# Fitting a nanobody to the helices of a Photobacterium globin

How does a binder cover greasy side chains without crowding them or stranding the charged groups nearby? This site on a Photobacterium globin poses that problem, with leucine, methionine and valine lying among polar residues on its helices. The binder is a nanobody, numbered sequentially rather than by an antibody convention.

Target: MDTQEVFNNSYQRCLRDPQFFYTFYDIFWQKDDKFRQMFANTDMSKQIKMLKLSIVMLMLSTTSKESRELFNNYAERHGPGGLNVAPLDFDIWLDSLLETVAQTDPLYNDNIDTAWRHCFANGLAMMKAACDAKTAHRPLYEI

Starting nanobody: EVQLVESGGGLVQAGGSLRLSCVASGINLEYHALAWYRQPPGNERDWVATIFFTFKFYADSVKGRFTVSRDNAKNTLYLQMNSLEPEDTATYYCWDFINDIWGQGTLVTVSS

In silico complex, binder last:
Amino acid sequence: MDTQEVFNNSYQRCLRDPQFFYTFYDIFWQKDDKFRQMFANTDMSKQIKMLKLSIVMLMLSTTSKESRELFNNYAERHGPGGLNVAPLDFDIWLDSLLETVAQTDPLYNDNIDTAWRHCFANGLAMMKAACDAKTAHRPLYEI
Amino acid sequence: EVQLVESGGGLVQAGGSLRLSCVASGINLEYHALAWYRQPPGNERDWVATIFFTFKFYADSVKGRFTVSRDNAKNTLYLQMNSLEPEDTATYYCWDFINDIWGQGTLVTVSS
């Protein structure tokens, strides 16, 4: 089964719920108060746009060398230099996202969970590696 | 206001070709992730292809037959469909990832 097809169709089902992104942030912020504080000065509309862009950029990381290079530029600009982001924070982010999918996608199952995780695996590994990099400081929500 | 308008659908014989267009207004397509979806009669919408910058992604069912592209000067997204099969019969929609905006759709009917 095509992982990208499973992911894209699941994402579209989730988007039928206009609260999908708000549910994600409710779950994510409850994991640790520092996550709420990271976005305290950014309105929800901008935060949702940044989340949507992050989802697209992570999906791109698994497809080609050129898309990984584009993602590397994104990760270097949005790495942890200006934010107090640890590698474990990306795991919590992904788990919060999949918890949201589980609540939202009426067809949710292990295949869907695996497809989302597989689509993001390389991109998240690259973001975690960038946490140790000396790169330009730009918050994840600024694009 | 952001709008997406599809065109180019129609009736085609199996083995034939069509090119669909999606003209955008209110956004600059160059900086957006854009997708084609299709909805077969009586079924859910299915992902077909995505383009972001120069990167292109396809569902397995259309790889090698369909090509997504963009003309930035015309702010238009294209789907070139070759070697069409009756199973490709659907209403085709373009979609913008960031704004979550759909076009009205364009019907493609592939006769056997």
């Amino acid at each position: 089964m095509d992982t990208q097809e499973v992911f894209n169709n699941s994402y579209q089902r989730c988007l039928r719920d206009p609260q999908f992104f708000y549910t994600f942030y409710d779950i994510f912020w409850q994991k640790d108060d520092k996550f709420r504080q990271m976005f305290a000065n950014t309105d929800m509309s901008k935060q949702i746009k940044m989340l949507k862009l992050s989802i697209v950029m992570l999906m791109l990381s698994t497809t080609s060398k050129e898309s990984r290079e584009l993602f590397n530029n994104y990760a270097e600009r949005h790495g942890p230099g200006g934010l107090n982001v640890a590698p474990l924070d990306f795991d919590i982010w992904l788990d919060s996202l999949l918890e949201t999918v589980a609540q939202t996608d009426p067809l949710y199952n292990d295949n869907i969970d695996t497809a989302w995780r597989h689509c993001f695996a390389n991109g998240l590994a690259m973001m975690k590696a960038a946490c140790d990099a000396k790169t330009a400081h730009r918050p994840l929500y600024e694009i | 206001e952001v709008q997406l308008v599809e065109s180019g659908g129609g009736l085609v014989q199996a083995g034939g070709s069509l090119r669909l267009s999606c003209v955008a207004s209110g956004i600059n397509l160059e900086y957006h992730a854009l997708a084609w979806y299709r909805q077969p009669p009586g079924n859910e919408r299915d992902w077909v292809a995505t383009i972001f910058f120069t990167f292109k992604f396809y569902a397995d069912s259309v790889k090698g037959r369909f090509t997504v592209s963009r003309d930035n000067a015309k702010n238009t997204l294209y789907l070139q469909m070759n070697s069409l099969e009756p199973e490709d019969t659907a209403t085709y929609y373009c979609w913008d990832f960031i704004n979550d905006i759909w076009g009205q759709g364009t019907l493609v009917t592939v006769s056997s």

All structures and binding effects here are computed, and none has been tested experimentally. Each variant is compared with the baseline, the best design so far. Swaps always refer to nanobody residues.

## The bases of CDR2 and CDR3

T50 grazes target N8, while W95 rests against target Y11, Q12 and L15. What follows from T50→F with W95→S?

Result: Predicted binding is weaker. The nanobody shifts, and F50 meets target V56 and M59, but S95 finds no steady partner. Losing the broad indole ring may hurt, though either swap could be responsible.

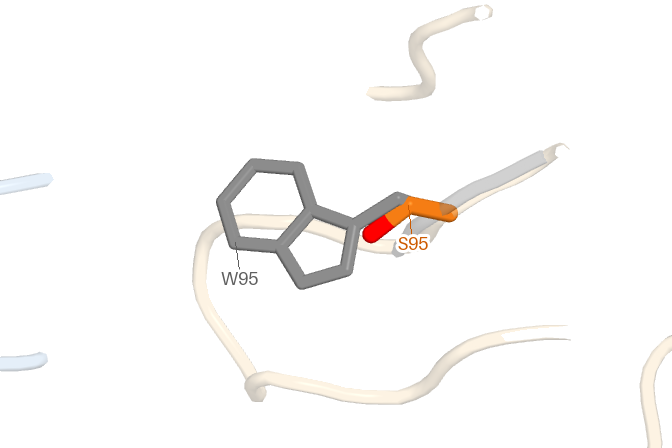
W95→S, with the old binder overlaid on the new pose and no target residue near enough to draw; close-ups show old side chains gray, new ones orange and target residues blue. Throughout, dashed lines are the polar contacts of just the one model drawn; some don't hold up in repeat predictions, and the text doesn't count them.

What if the same two residues change by T50→H and W95→Q?

Result: Predicted binding is far weaker, and no reliable pose emerges. Both variants remove the tryptophan, which suggests it matters, but both also enlarge position 50.

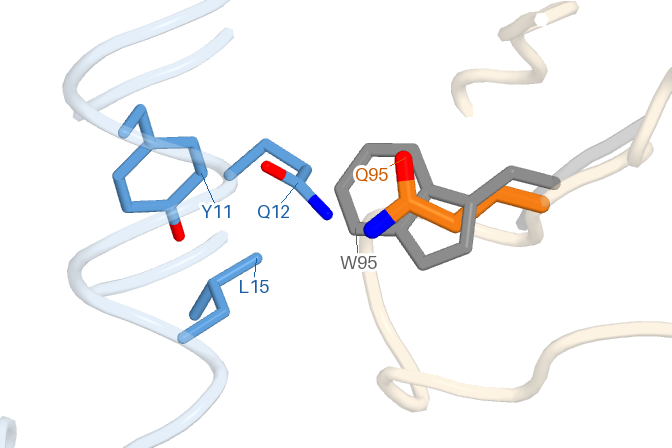
W95→Q beside target Y11, Q12 and L15.

## The tip of CDR2

F55 lies against target E66, S67 and L70, and K56 has no lasting contact. How does F55→Y with K56→T fare?

Result: Predicted binding strengthens, making this the baseline. Y55 keeps E66 and L70, while T56 stays free of the target. A hydroxyl may suit this partly polar edge, but the contacts offer no clear explanation.

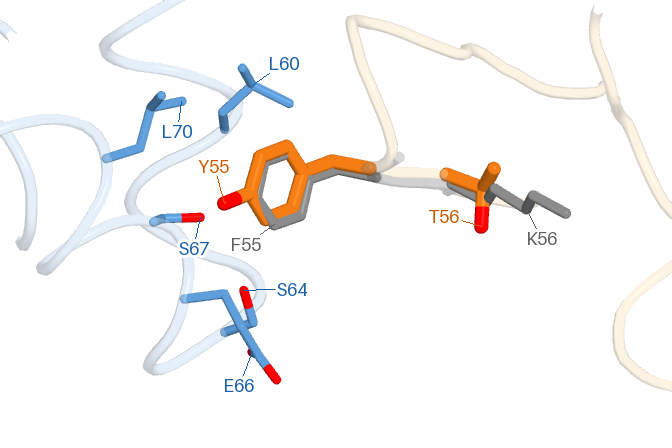
F55→Y and K56→T near target E66, S67 and L70.

In this baseline, F53 makes no steady contact and Y55 touches target E66 and L70. What do F53→K and Y55→V do?

Result: Predicted binding is stronger, and both swaps carry forward. K53 reaches target L70, presumably through its hydrocarbon stem, and V55 settles against L60 and S67. Nanobody F52 loses target V56. The loop may fit better with fewer rings, though the credit cannot be divided.

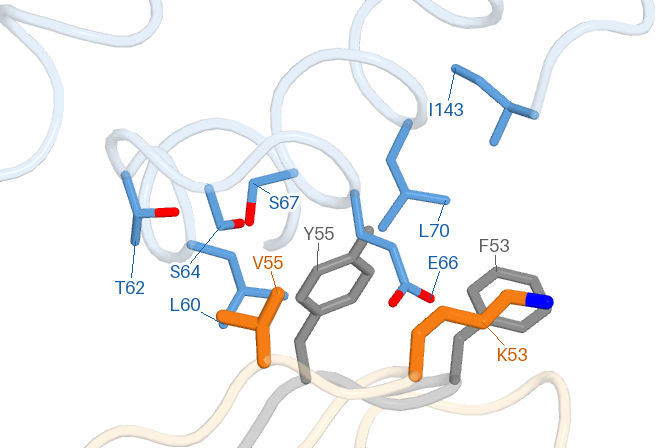
F53→K and Y55→V near target L60, S67 and L70.

## Around the hydrophobic patch

A33 in CDR1 touches target V56 with only a methyl group. What happens with A33→Y?

Result: The swap greatly weakens predicted binding. Y33 adds target M59, but nanobody D60 loses its backbone hydrogen bond to target D2. The ring probably needs more room than this spot offers.

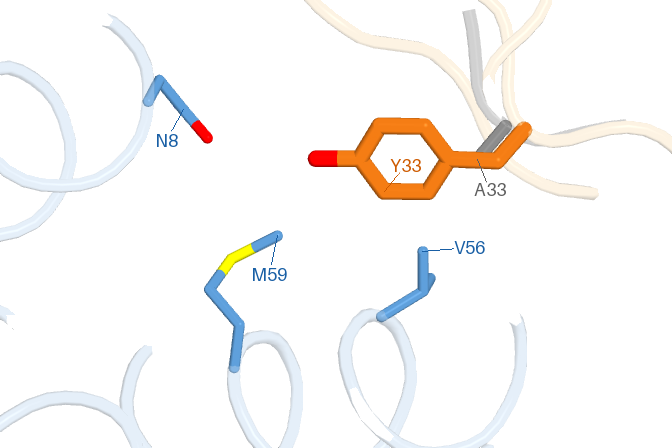
A33→Y beside target N8, V56 and M59.

F52 in CDR2 covers target M57, L60 and L70, while A59 brushes target D2 and E5. How does F52→Y with A59→Y compare?

Result: Predicted binding is much weaker. Y52 trades target L70 for L53, and Y59 presses against D2 and E5. Either a hydroxyl among greasy residues or new bulk by the acidic pair could be costly.

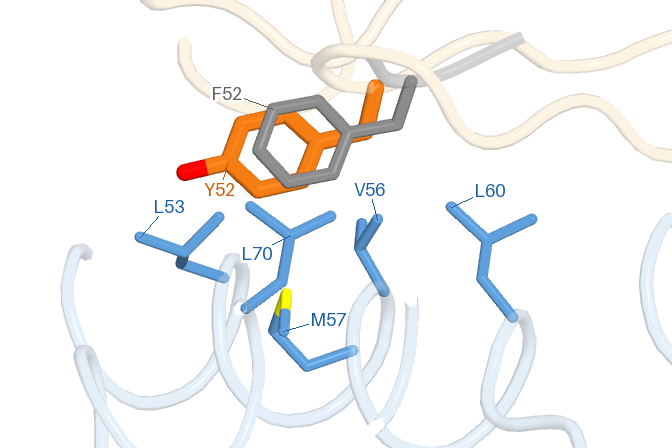
F52→Y among target L53, M57, L60 and L70.

In CDR3, F97 contacts target Y11, V56 and M59, and D100 skims target L15 and K52. What comes of F97→T with D100→Y?

Result: Predicted binding weakens sharply. Y100 lies against L15 and K52, but T97 makes only glancing contacts, and nanobody W95 loses target Y11. Removing the phenyl ring plausibly leaves a gap, although this variant cannot separate the swaps.

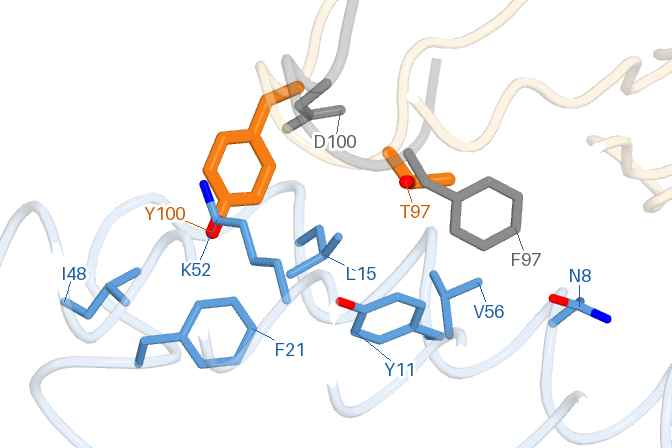
F97→T and D100→Y near target Y11, L15, K52 and V56.

What does F52→Y do alone, where phenylalanine touches target M57, L60 and L70?

Result: Predicted binding is essentially unchanged, so F52 stays. Y52 holds all three partners and adds L53. The hydroxyl appears tolerated, pointing to A59→Y, alone or in combination, as the earlier problem.

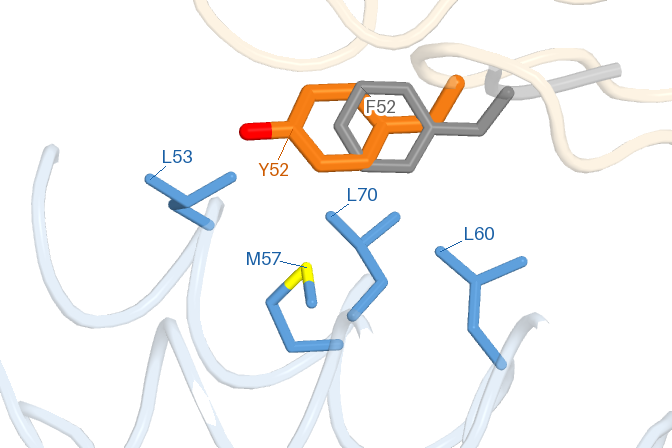
F52→Y with target L53, M57, L60 and L70.

And how does F52→K fare against those same target residues?

Result: Predicted binding becomes far weaker, with no trustworthy pose. Since both aromatic residues fit, the likely cost is replacing a flat ring with a flexible, charged chain on a nonpolar patch.

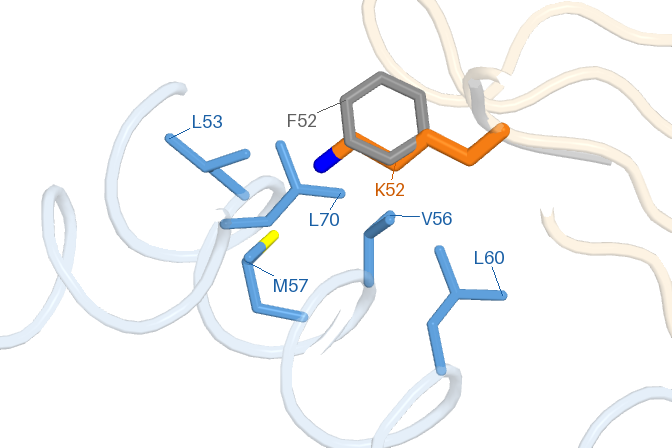
F52→K, overlaid on the baseline pose, near target L53, M57, L60 and L70.

## CDR3 beside target K52 and L53

I98 nestles against target K52 and L53 and makes a backbone hydrogen bond to K52. Y58 in CDR2 just reaches target D2. What about Y58→F with I98→L?

Result: Predicted binding holds about level, and the baseline stands. F58 still grazes D2. L98 keeps both partners without the hydrogen bond, suggesting that nonpolar contact matters more than that bond.

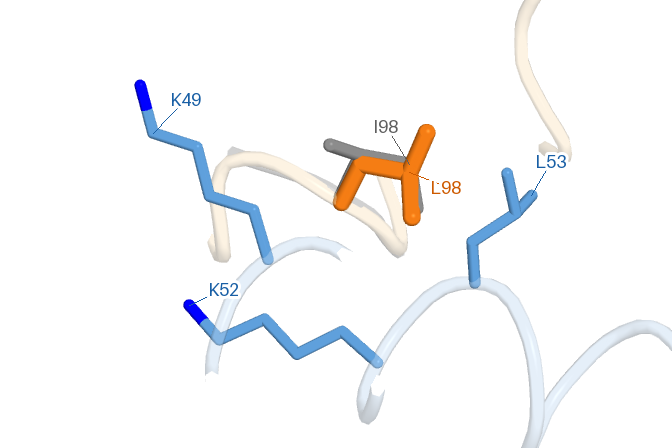
I98→L beside target K49, K52 and L53.

How does I98→T, which keeps isoleucine's branch near the backbone, fare at target K52 and L53?

Result: This gives much weaker predicted binding. T98 loses L53 and hardly reaches K52. Threonine is probably too short and polar to cover the leucine and the lysine's carbon chain.

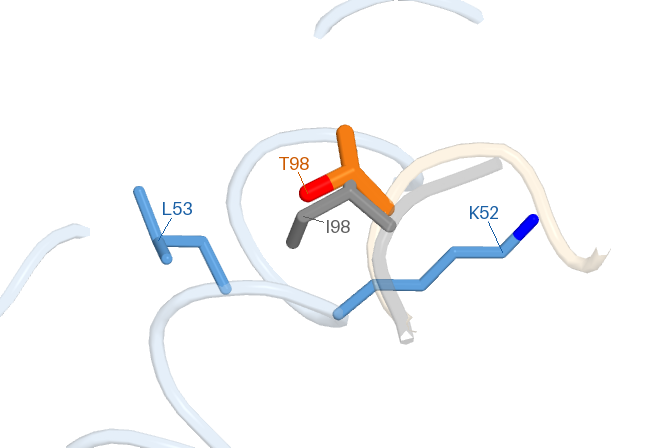
I98→T beside target K52 and L53.

V55 touches target L60 and S67, and I98 sits by target K52 and L53. What is the effect of V55→M with I98→D?

Result: Predicted binding is weaker by a wide margin. M55 adds target L70, but D98 only brushes K52 and forms no salt bridge. Given the threonine variant, aspartate is the likelier cause, so a nearby opposite charge seems a poor substitute for packing.

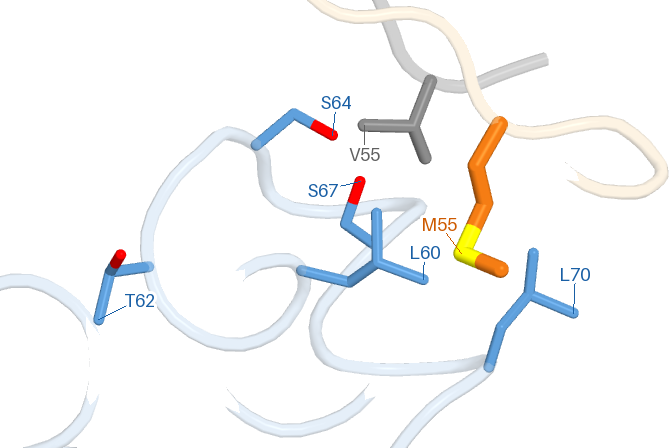
V55→M near target L60, S67 and L70.

What does I98→P, a nonpolar ring, do at the same target K52 and L53 contact?

Result: Here too, predicted binding is far weaker. P98 loses L53 and the hydrogen bond, and nanobody W95 slips off target Y11. Proline lacks reach and constrains the backbone, which may distort the loop.

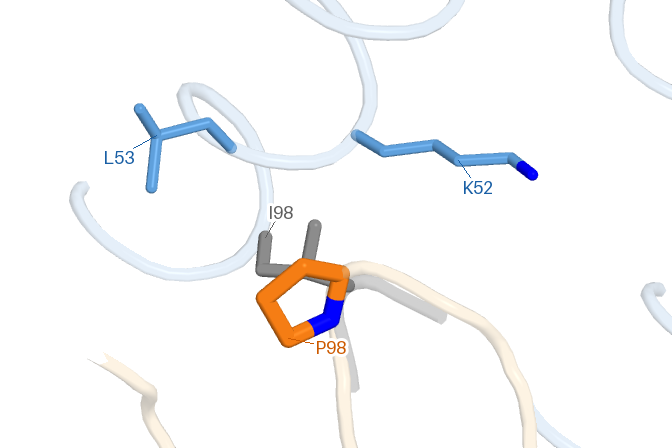
I98→P beside target K52 and L53.

## The flanks of CDR2 and CDR3

F57 in CDR2 leans on target M59 and L60. What happens with F57→A?

Result: Predicted binding is stronger, and this becomes the baseline. A57 only skims target Q4, L60 and T63. Nanobody Y37 gains a hydrogen bond to target Q12, and F52 exchanges target L60 for L53. Removing the ring may let the surrounding interface seat better.

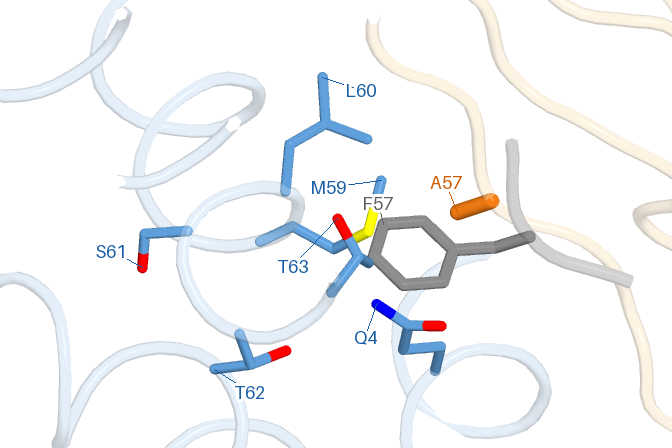
F57→A near target Q4, M59, L60 and T63.

F52 now touches target L53, M57 and L70, and D100 grazes target L15. How does F52→Y with D100→L compare?

Result: Little changes in predicted binding, and neither swap is kept. Y52 retains all three partners, and L100 meets target L15 and K52. However, nanobody W95 loses Y11 and L15, and I98 loses its packing on K52, so gains and losses may cancel.

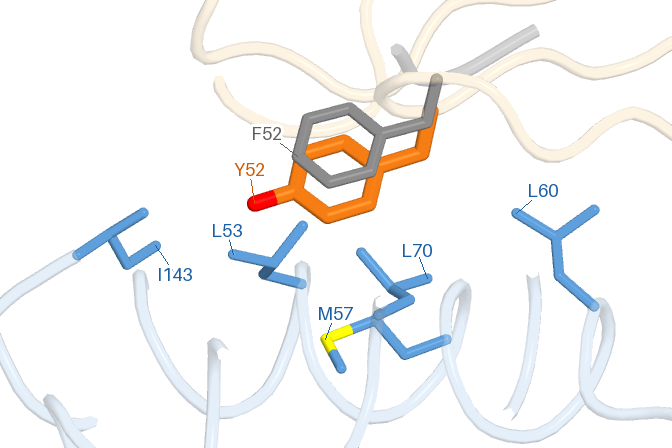
F52→Y near target L53, M57, L60 and L70.

## What this target wants

The best design is the F57→A variant, which also carries F53→K, F55→V and K56→T. Its modeled interface is confident, and its predicted binding is far stronger than at the start.

Final nanobody: EVQLVESGGGLVQAGGSLRLSCVASGINLEYHALAWYRQPPGNERDWVATIFKTVTAYADSVKGRFTVSRDNAKNTLYLQMNSLEPEDTATYYCWDFINDIWGQGTLVTVSS

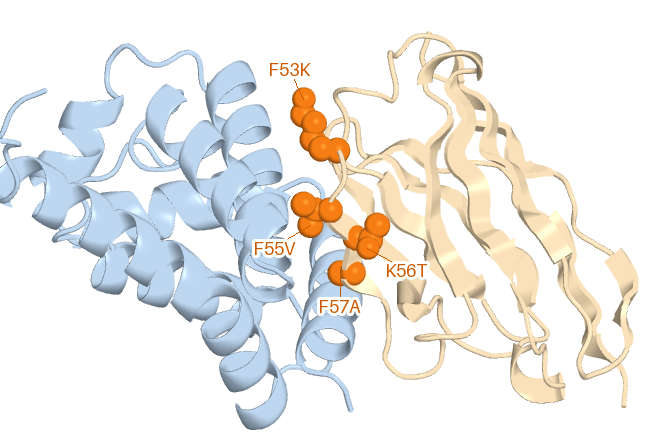
The final complex, with the target pale blue, the nanobody pale orange and changed side chains as orange spheres.

The predictions favor an aromatic residue at nanobody position 52, over target L53, M57 and L70, and isoleucine or leucine at 98, against target K52 and L53. They also support keeping W95 and F97 around target Y11, though those were only changed in paired swaps.

Nearby, they favor small side chains at nanobody positions 33, 57 and probably 59, with K53 and V55 together on target L70. The framework supplies untested polar contacts: Y37 to target Q12, E44 to target R16 and the W47 backbone to target N9.

The changes to avoid, by these predictions, are lysine at 52, short polar residues or proline at 98, and a large ring at 33 or probably 59. More contact at one position does not by itself mean stronger predicted binding.